# Antibody Fv variants against the toxin RelE

The target was the archaeal addiction module toxin RelE.

Target sequence: MYNLDIKPEADKIFSKLSKKNKKQLAIIYKKIEEIRNNPEHDYKFLRTPLQSFKRVHIDKHFVLIFKIDHENEIVDIYYFDHHDKVYEWQPKE

Starting Fv, numbered sequentially along each chain: VH: QVQLVQSGAEVKKPGASVKVSCKAFGYGYTPQDIHWVRQAPGQGLEWVGWISRDGSETNYAQKFQGRVTMTRDTSISTAYMELSRLRSDDTAVYYCARGTIMLDDAAIWGQGTMVTVSS VL: DIQMTQSPSSVSASVGDRVTIACRASESVNIYLNWYQQRPGKAPQLLIYAIDKLHSGVPSRFSGSGSGTDFTLTINSLQPEDFATYYCQQDFREPDTFGGGTKLEIK

Modelled complex:
């Protein structure tokens, strides 16, 4: 199982969810665990210019954005939002 | 590694107030939420309340509502709990703790502060 | 408030024994169930979070299991340093609540 790194923007979002919607946060945890156990799966990428980022759906309408670092065996979690808002996302990198 | 270091033991009379500090050392770039938990002598653990990482939000257990105030100064990595109108059943060790974040197991507890309320 | 009930309140055991401690919540706590160890005169220390995830540095002889409302801490091959008080805690819904504790004593 790959290690986990939660980037600052995602950490802030998850901290808010821990107060506002712990059930959704538990679903996110489960999906992250699935990714960490299946890092070689063909996850879909975001569109240009964000094509280096992978994404999965949460709760039908939400998207978790991540990268997988196979060399260091790390799953990097970057962002989570409603799929309509992900189009507007600008990474803090 | 992160450590939480609390202020020293306090002896107070009924009706007084006490303010306990909790300073973080070795933190990374982001402070975390701070919880306060107390333990009366020979008893179990009781949650007092919580203050958010930026200090903008608090929540207190109902039995402490109106008597407890939690604050923090992020510039010095310090959280505070003030408990007023003390009574003998407030005698306890008061702990600060960093919460368990999601998949990150960074939960750390302070050493505890003994508060004794006696006439 | 979600009430956490631990059993037994105390247990006597010998080094090498297998010990189980039960924790029951009055309503579902989802995955938000943690276990703490407290040695005499010391602060509690996290052992297990999210039902079954070992905190960093915790020996593999500790394990957690359960779901929803019924949870178990298991210590396989008890060691001298394991004689302490153990608490379950839910952090699904505020106020956070703890079980009453289980004191593990040497026989």

Every structure and every effect on binding was computed, not measured.

Candidate 1 carried heavy-chain p.Leu103Val, in CDR-H3, where the leucine lay against target Leu4, Tyr29 and Ile32. With this mutation, the Fv was expected to bind less tightly than the starting design. Valine made no lasting contact, and neighbouring heavy-chain Met102 lost target Phe14. The shorter side chain probably could not reach this hydrophobic surface, and leucine stayed.

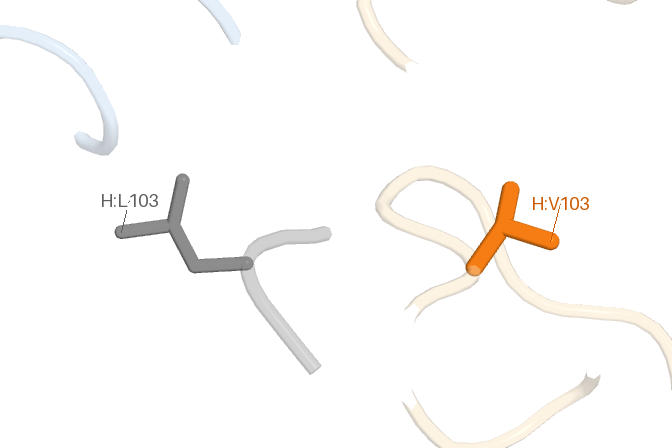
Heavy-chain p.Leu103Val is shown with the old binder laid onto the new pose, the old side chain gray and the new one orange; target residues, elsewhere blue, are too distant to be drawn. Here and below, any dashes link polar atoms that lie close in one sampled model; the text follows the consensus of the predictions, so the two can differ.

Candidate 2 carried light-chain p.Asp91Tyr, in CDR-L3, where the aspartate made a backbone hydrogen bond to target Lys22. The mutation was predicted to enhance affinity, and this became the best design so far. Tyrosine made the same backbone bond, so the contacts did not explain the gain.

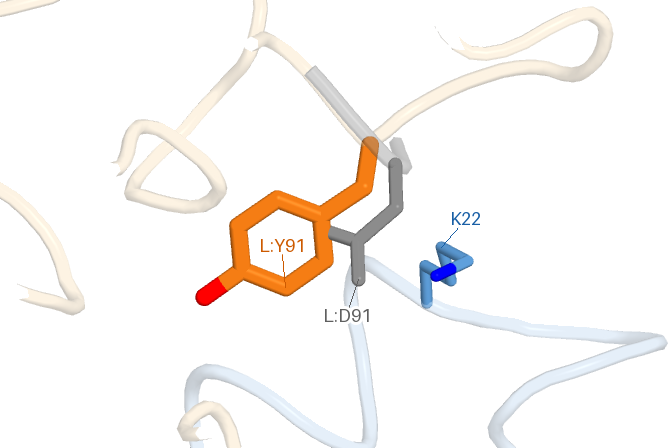
Light-chain p.Asp91Tyr is shown beside target Lys22.

Candidate 3 combined heavy-chain p.Arg53Asn + light-chain p.Lys53His. The arginine, in CDR-H2, formed a salt bridge with target Asp11, and the lysine, in CDR-L2, formed another with target Glu33. Modelled binding came out weaker than for the best design so far. Asparagine found no steady partner, while histidine rested against Glu33 and hydrogen-bonded to it. Losing two charge pairs was the likely cost, although their shares could not be separated.

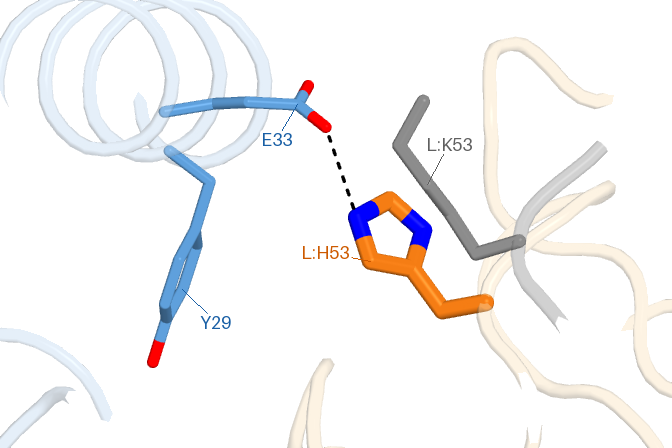
Light-chain p.Lys53His is shown with target Tyr29 and Glu33.

Candidate 4 changed only the partner of target Glu33, through light-chain p.Lys53Tyr. The predicted consequence for complex formation was a large loss. Tyrosine lay against target Tyr29 and Glu33, but the salt bridge was gone. A bulky, neutral ring was apparently a poor substitute for a flexible positive side chain beside that carboxylate.

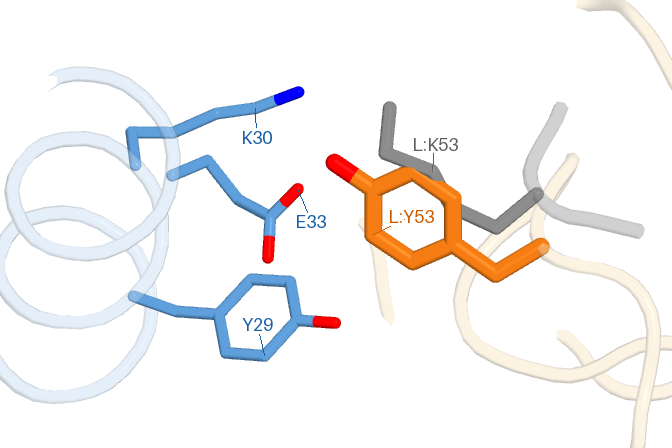
Light-chain p.Lys53Tyr appears with target Tyr29, Lys30 and Glu33.

Candidate 5 carried light-chain p.Asn30Trp + p.Tyr32Asp + p.Phe92Glu. In CDR-L1, Asn30 grazed target Lys23 and Ala26, while Tyr32 sat against target Lys22 and Ala26 and hydrogen-bonded to their backbone. Phe92, in CDR-L3, covered target Lys22 and Lys23. This Fv was expected to bind far less tightly than the best design so far. It could not be placed reliably on the target, so there were no new contacts to interpret. Exchanging two aromatic rings for acids may have removed important packing, despite the lysines nearby.

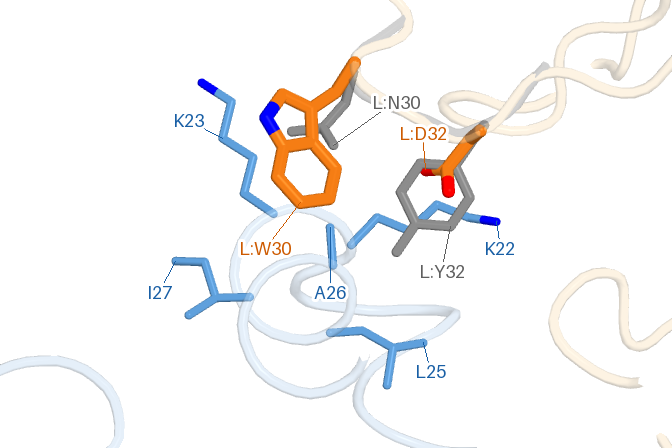
Light-chain p.Tyr32Asp + p.Asn30Trp are laid onto the earlier design's pose, with target Lys22, Lys23, Leu25, Ala26 and Ile27.

Candidate 6 combined heavy-chain p.Ile101Leu + light-chain p.Tyr91Glu + light-chain p.Phe92Leu. The isoleucine, in CDR-H3, touched target Phe14 and Ser15, the tyrosine made its backbone bond to target Lys22, and the phenylalanine covered Lys22 and Lys23. Together, the mutations were predicted to reduce affinity. Heavy-chain Leu101 had no stable contact, light-chain Glu91 kept the backbone bond, and light-chain Leu92 reached only Lys22. Thinner packing at two sites was a plausible cause.

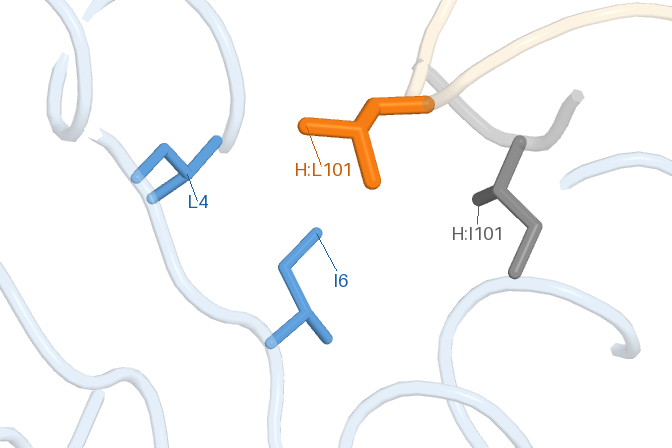
Heavy-chain p.Ile101Leu is shown near target Leu4 and Ile6, with the old binder laid onto the new pose.

Candidate 7 paired heavy-chain p.Arg53His + light-chain p.Tyr32Phe. The arginine bridged to target Asp11, and the tyrosine held target Lys22 and Ala26 through packing and hydrogen bonds. Computed binding came out far weaker than for the best design so far. Histidine made no steady contact, and phenylalanine touched target Lys22, Leu25 and Ala26 but had no hydroxyl to bond with. Either loss of polar contacts, or both, could have been responsible.

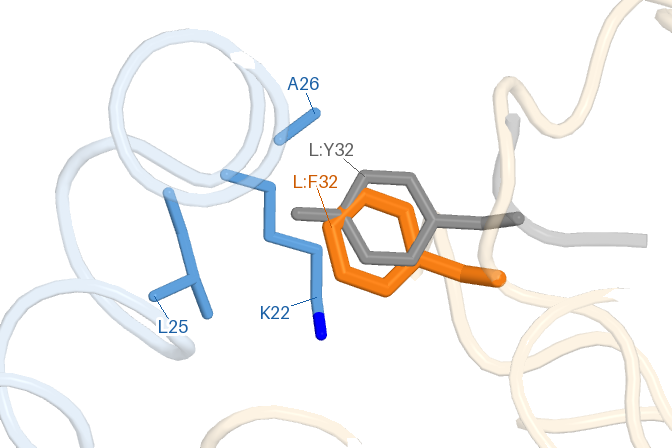
Light-chain p.Tyr32Phe is shown with target Lys22, Leu25 and Ala26.

Candidate 8 combined heavy-chain p.Leu103Ile + light-chain p.Tyr32Trp + light-chain p.Lys53Thr. In the best design so far, the leucine touched only target Tyr29, the tyrosine held target Lys22 and Ala26, and the lysine paired with target Glu33. The prediction showed essentially no difference in complex formation, and the mutations were not kept. Isoleucine reached target Leu4, Ile6 and Tyr29. Tryptophan kept the bond to the Lys22 backbone and covered target Lys22, Leu25 and Ala26. Threonine hydrogen-bonded to Tyr29, which also gained contacts from light-chain Ile31, Tyr49 and Ala50. These additions may have offset the missing salt bridge.

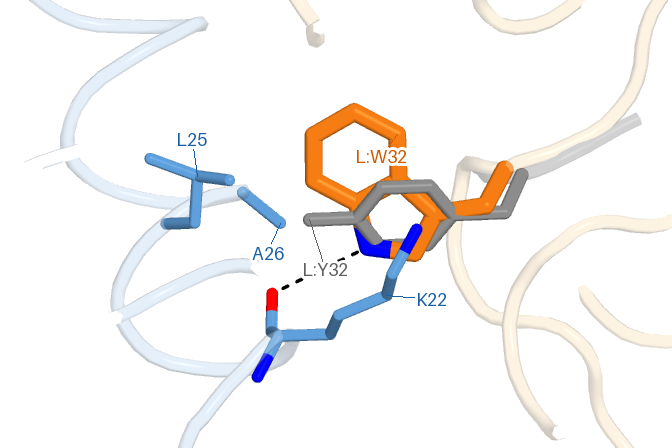
Light-chain p.Tyr32Trp appears with target Lys22, Leu25 and Ala26.

Candidate 9 combined heavy-chain p.Arg53His + heavy-chain p.Ile101Trp + light-chain p.Phe92Pro. On the target, the arginine engaged Asp11, the isoleucine Phe14 and Ser15, and the phenylalanine Lys22 and Lys23. This Fv was expected to bind far less tightly than the best design so far. No trustworthy pose emerged, so a lost charge pair, crowding by tryptophan and loop distortion by proline all remained conjectures.

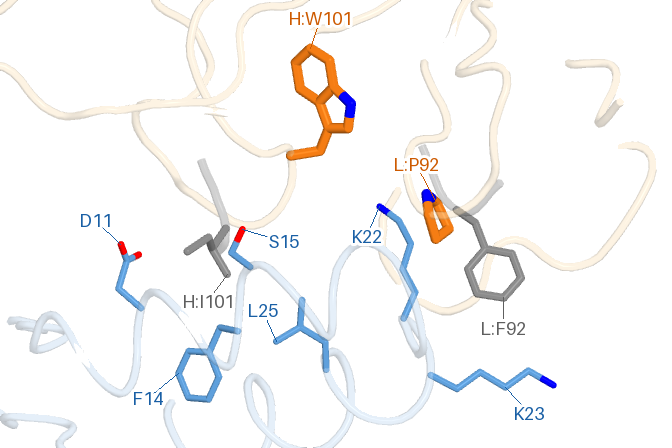
Heavy-chain p.Ile101Trp + light-chain p.Phe92Pro are laid onto the earlier design's pose, with target Asp11, Phe14, Ser15, Lys22, Lys23 and Leu25.

Candidate 10 carried heavy-chain p.Leu103Met + p.Asp105Thr, both in CDR-H3. The leucine touched target Tyr29, and the aspartate had no regular partner on the target. The pair was predicted to enhance affinity and joined light-chain Tyr91 in the best design so far. Methionine reached target Leu25 as well as Tyr29, while threonine made no lasting contact. Heavy-chain Met102 gained target Ile32, and light-chain Ile31 and Lys53 settled against Tyr29. Flexible methionine may have fitted this helix better, though removing the nearby charge could also have helped.

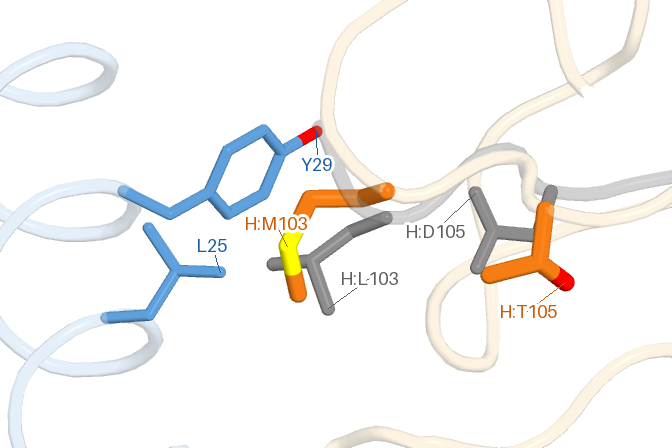
Heavy-chain p.Leu103Met + p.Asp105Thr are shown with target Leu25 and Tyr29.

Candidate 11 paired heavy-chain p.Met103Tyr + light-chain p.Asn30Gln. The methionine rested on target Leu25 and Tyr29, and the asparagine brushed target Lys23 and Ala26. Modelled binding came out far weaker than for the best design so far. The pose shifted, with tyrosine touching only Tyr29 and glutamine lying against Lys23. Heavy-chain Met102 traded target Phe14 and Leu25 for Leu4, and light-chain Ile31 lost Tyr29. The rigid ring may have displaced the loop, but it was not tested alone.

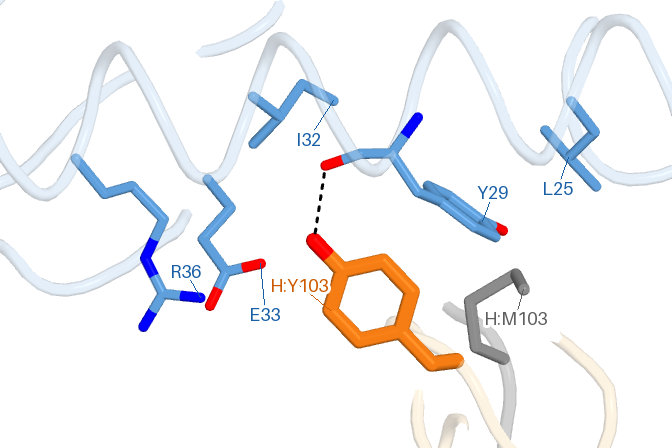
Heavy-chain p.Met103Tyr appears with target Leu25, Tyr29, Ile32, Glu33 and Arg36.

Candidate 12 combined heavy-chain p.Ile101Gln + heavy-chain p.Ala106Ile + light-chain p.Tyr91Asp. Neither CDR-H3 residue had a steady target contact at this stage, and the tyrosine made its backbone bond to target Lys22. The predicted consequence for complex formation was a gain, and all three mutations were carried forward. Glutamine lay against target Ile6 and Asp11, isoleucine found no partner, and the restored aspartate kept the backbone bond. Heavy-chain Met102 added target Ile28, and heavy-chain Asp104 formed a salt bridge with target Lys19, although light-chain Lys53 left target Tyr29. A better-seated CDR-H3 was the likely reason, with no single mutation earning the credit.

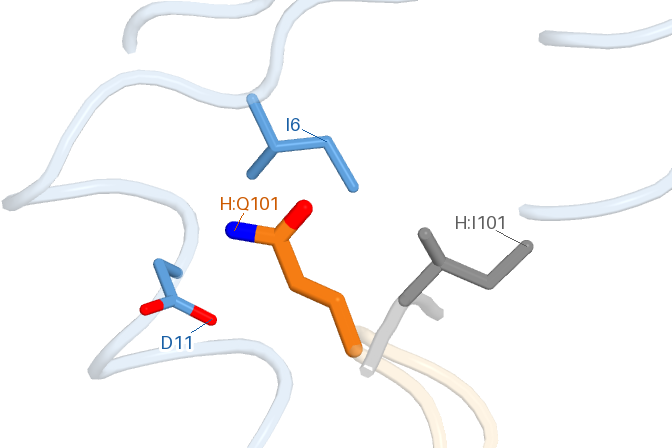
Heavy-chain p.Ile101Gln is shown with target Ile6 and Asp11.

Candidate 13 carried light-chain p.Asn30Asp, at the residue that skimmed target Lys23 and Ala26. The Fv was expected to bind about as tightly as the best design so far, and asparagine stayed. Aspartate only grazed those residues and target Lys30, probably too loosely for its charge to matter.

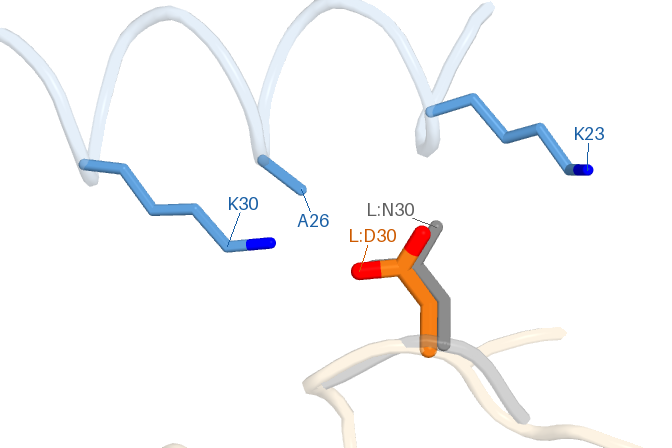
Light-chain p.Asn30Asp appears with target Lys23, Ala26 and Lys30.

Candidate 14 carried light-chain p.Tyr32Asp alone, replacing the residue that covered target Lys22 and Ala26 and bonded to their backbone. The mutation was predicted to reduce affinity sharply, and it was not kept. The complex could not be modelled with confidence. Presumably a short, charged side chain could replace neither the ring's packing nor the hydroxyl's reach.

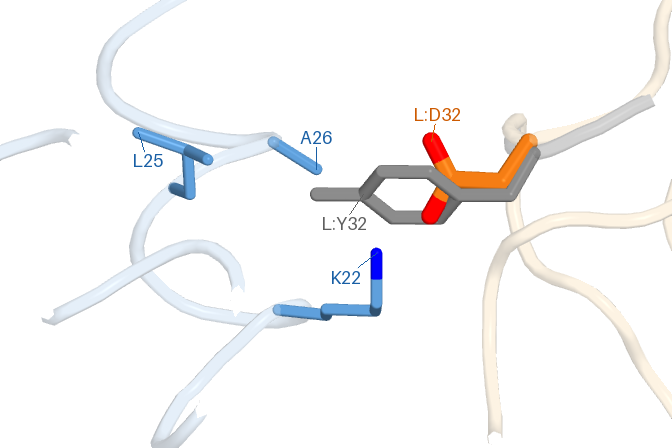
Light-chain p.Tyr32Asp is laid onto the earlier design's pose, with target Lys22, Leu25 and Ala26.

Candidate 15 combined heavy-chain p.Arg53Tyr + heavy-chain p.Met102Ile + light-chain p.Phe92Tyr. The arginine paired with target Asp11, the methionine spanned target Ile6, Phe14, Leu25, Ile28, Tyr29 and Ile32, and the phenylalanine covered target Lys22 and Lys23. Computed binding came out weaker than for the best design so far. Light-chain Tyr92 preserved the lysine contacts, but heavy-chain Tyr53 merely brushed target Lys12 and Ser15, and the isoleucine missed Ile28 and Ile32. Heavy-chain Gln101 and Met103 also lost target Asp11 and Leu25, respectively. The broken salt bridge and shallower packing probably both contributed.

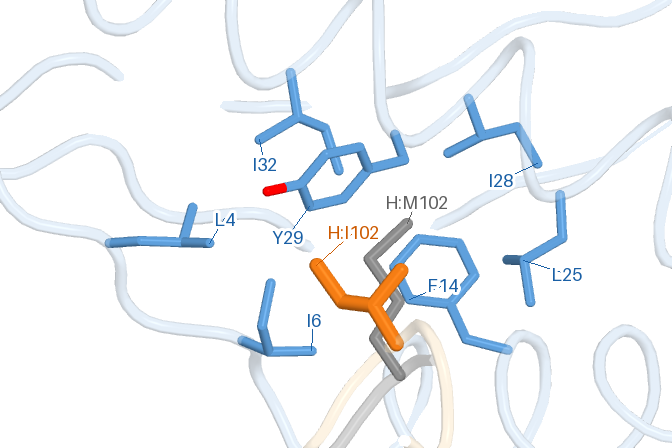
Heavy-chain p.Met102Ile is shown with target Leu4, Ile6, Phe14, Leu25, Ile28, Tyr29 and Ile32.

The best design overall was candidate 12, which had a confidently modelled interface and was predicted to bind far better than the start. It differed from the start by heavy-chain p.Ile101Gln + p.Leu103Met + p.Asp105Thr + p.Ala106Ile.

Final sequence: VH: QVQLVQSGAEVKKPGASVKVSCKAFGYGYTPQDIHWVRQAPGQGLEWVGWISRDGSETNYAQKFQGRVTMTRDTSISTAYMELSRLRSDDTAVYYCARGTQMMDTIAIWGQGTMVTVSS VL: DIQMTQSPSSVSASVGDRVTIACRASESVNIYLNWYQQRPGKAPQLLIYAIDKLHSGVPSRFSGSGSGTDFTLTINSLQPEDFATYYCQQDFREPDTFGGGTKLEIK

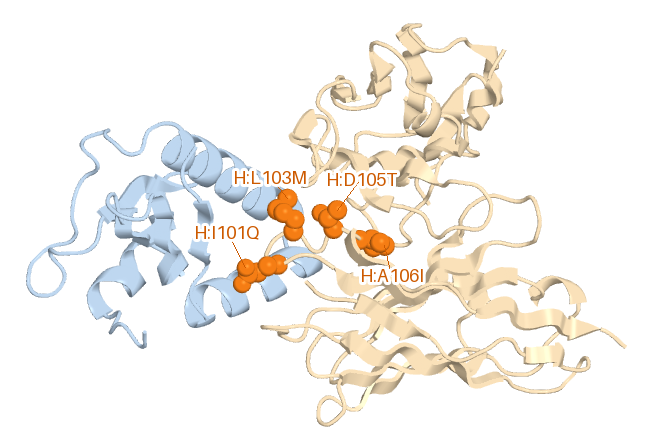
The whole final complex is shown with the target pale blue, the binder pale orange, and side chains that differ from the start as orange spheres.

So what did this target want from a binder? At the centre, the predictions favored long, flexible hydrophobic side chains, heavy-chain Met102 and Met103, against the helical surface around target Phe14, Leu25 and Tyr29. Beside them, heavy-chain Gln101 reached target Ile6 and Asp11. They also favored a hydrogen-bonding aromatic residue at light-chain position 32 and, less certainly, a ring at light-chain position 92. Light-chain position 91 bonded through its backbone with every side chain tried, although tyrosine ranked above aspartate in the only isolated comparison.

Around that core, the predictions favored complementary charges: heavy-chain Arg53 for target Asp11, heavy-chain Asp33 and Asp104 for target Lys19, and light-chain Lys53 for target Glu33. Single mutations argued against valine at heavy-chain position 103, aspartate at light-chain position 32 and tyrosine at light-chain position 53. Combined mutations suggested avoiding tyrosine at heavy-chain position 103 as well, and giving up a salt bridge only where other contacts could make up for it.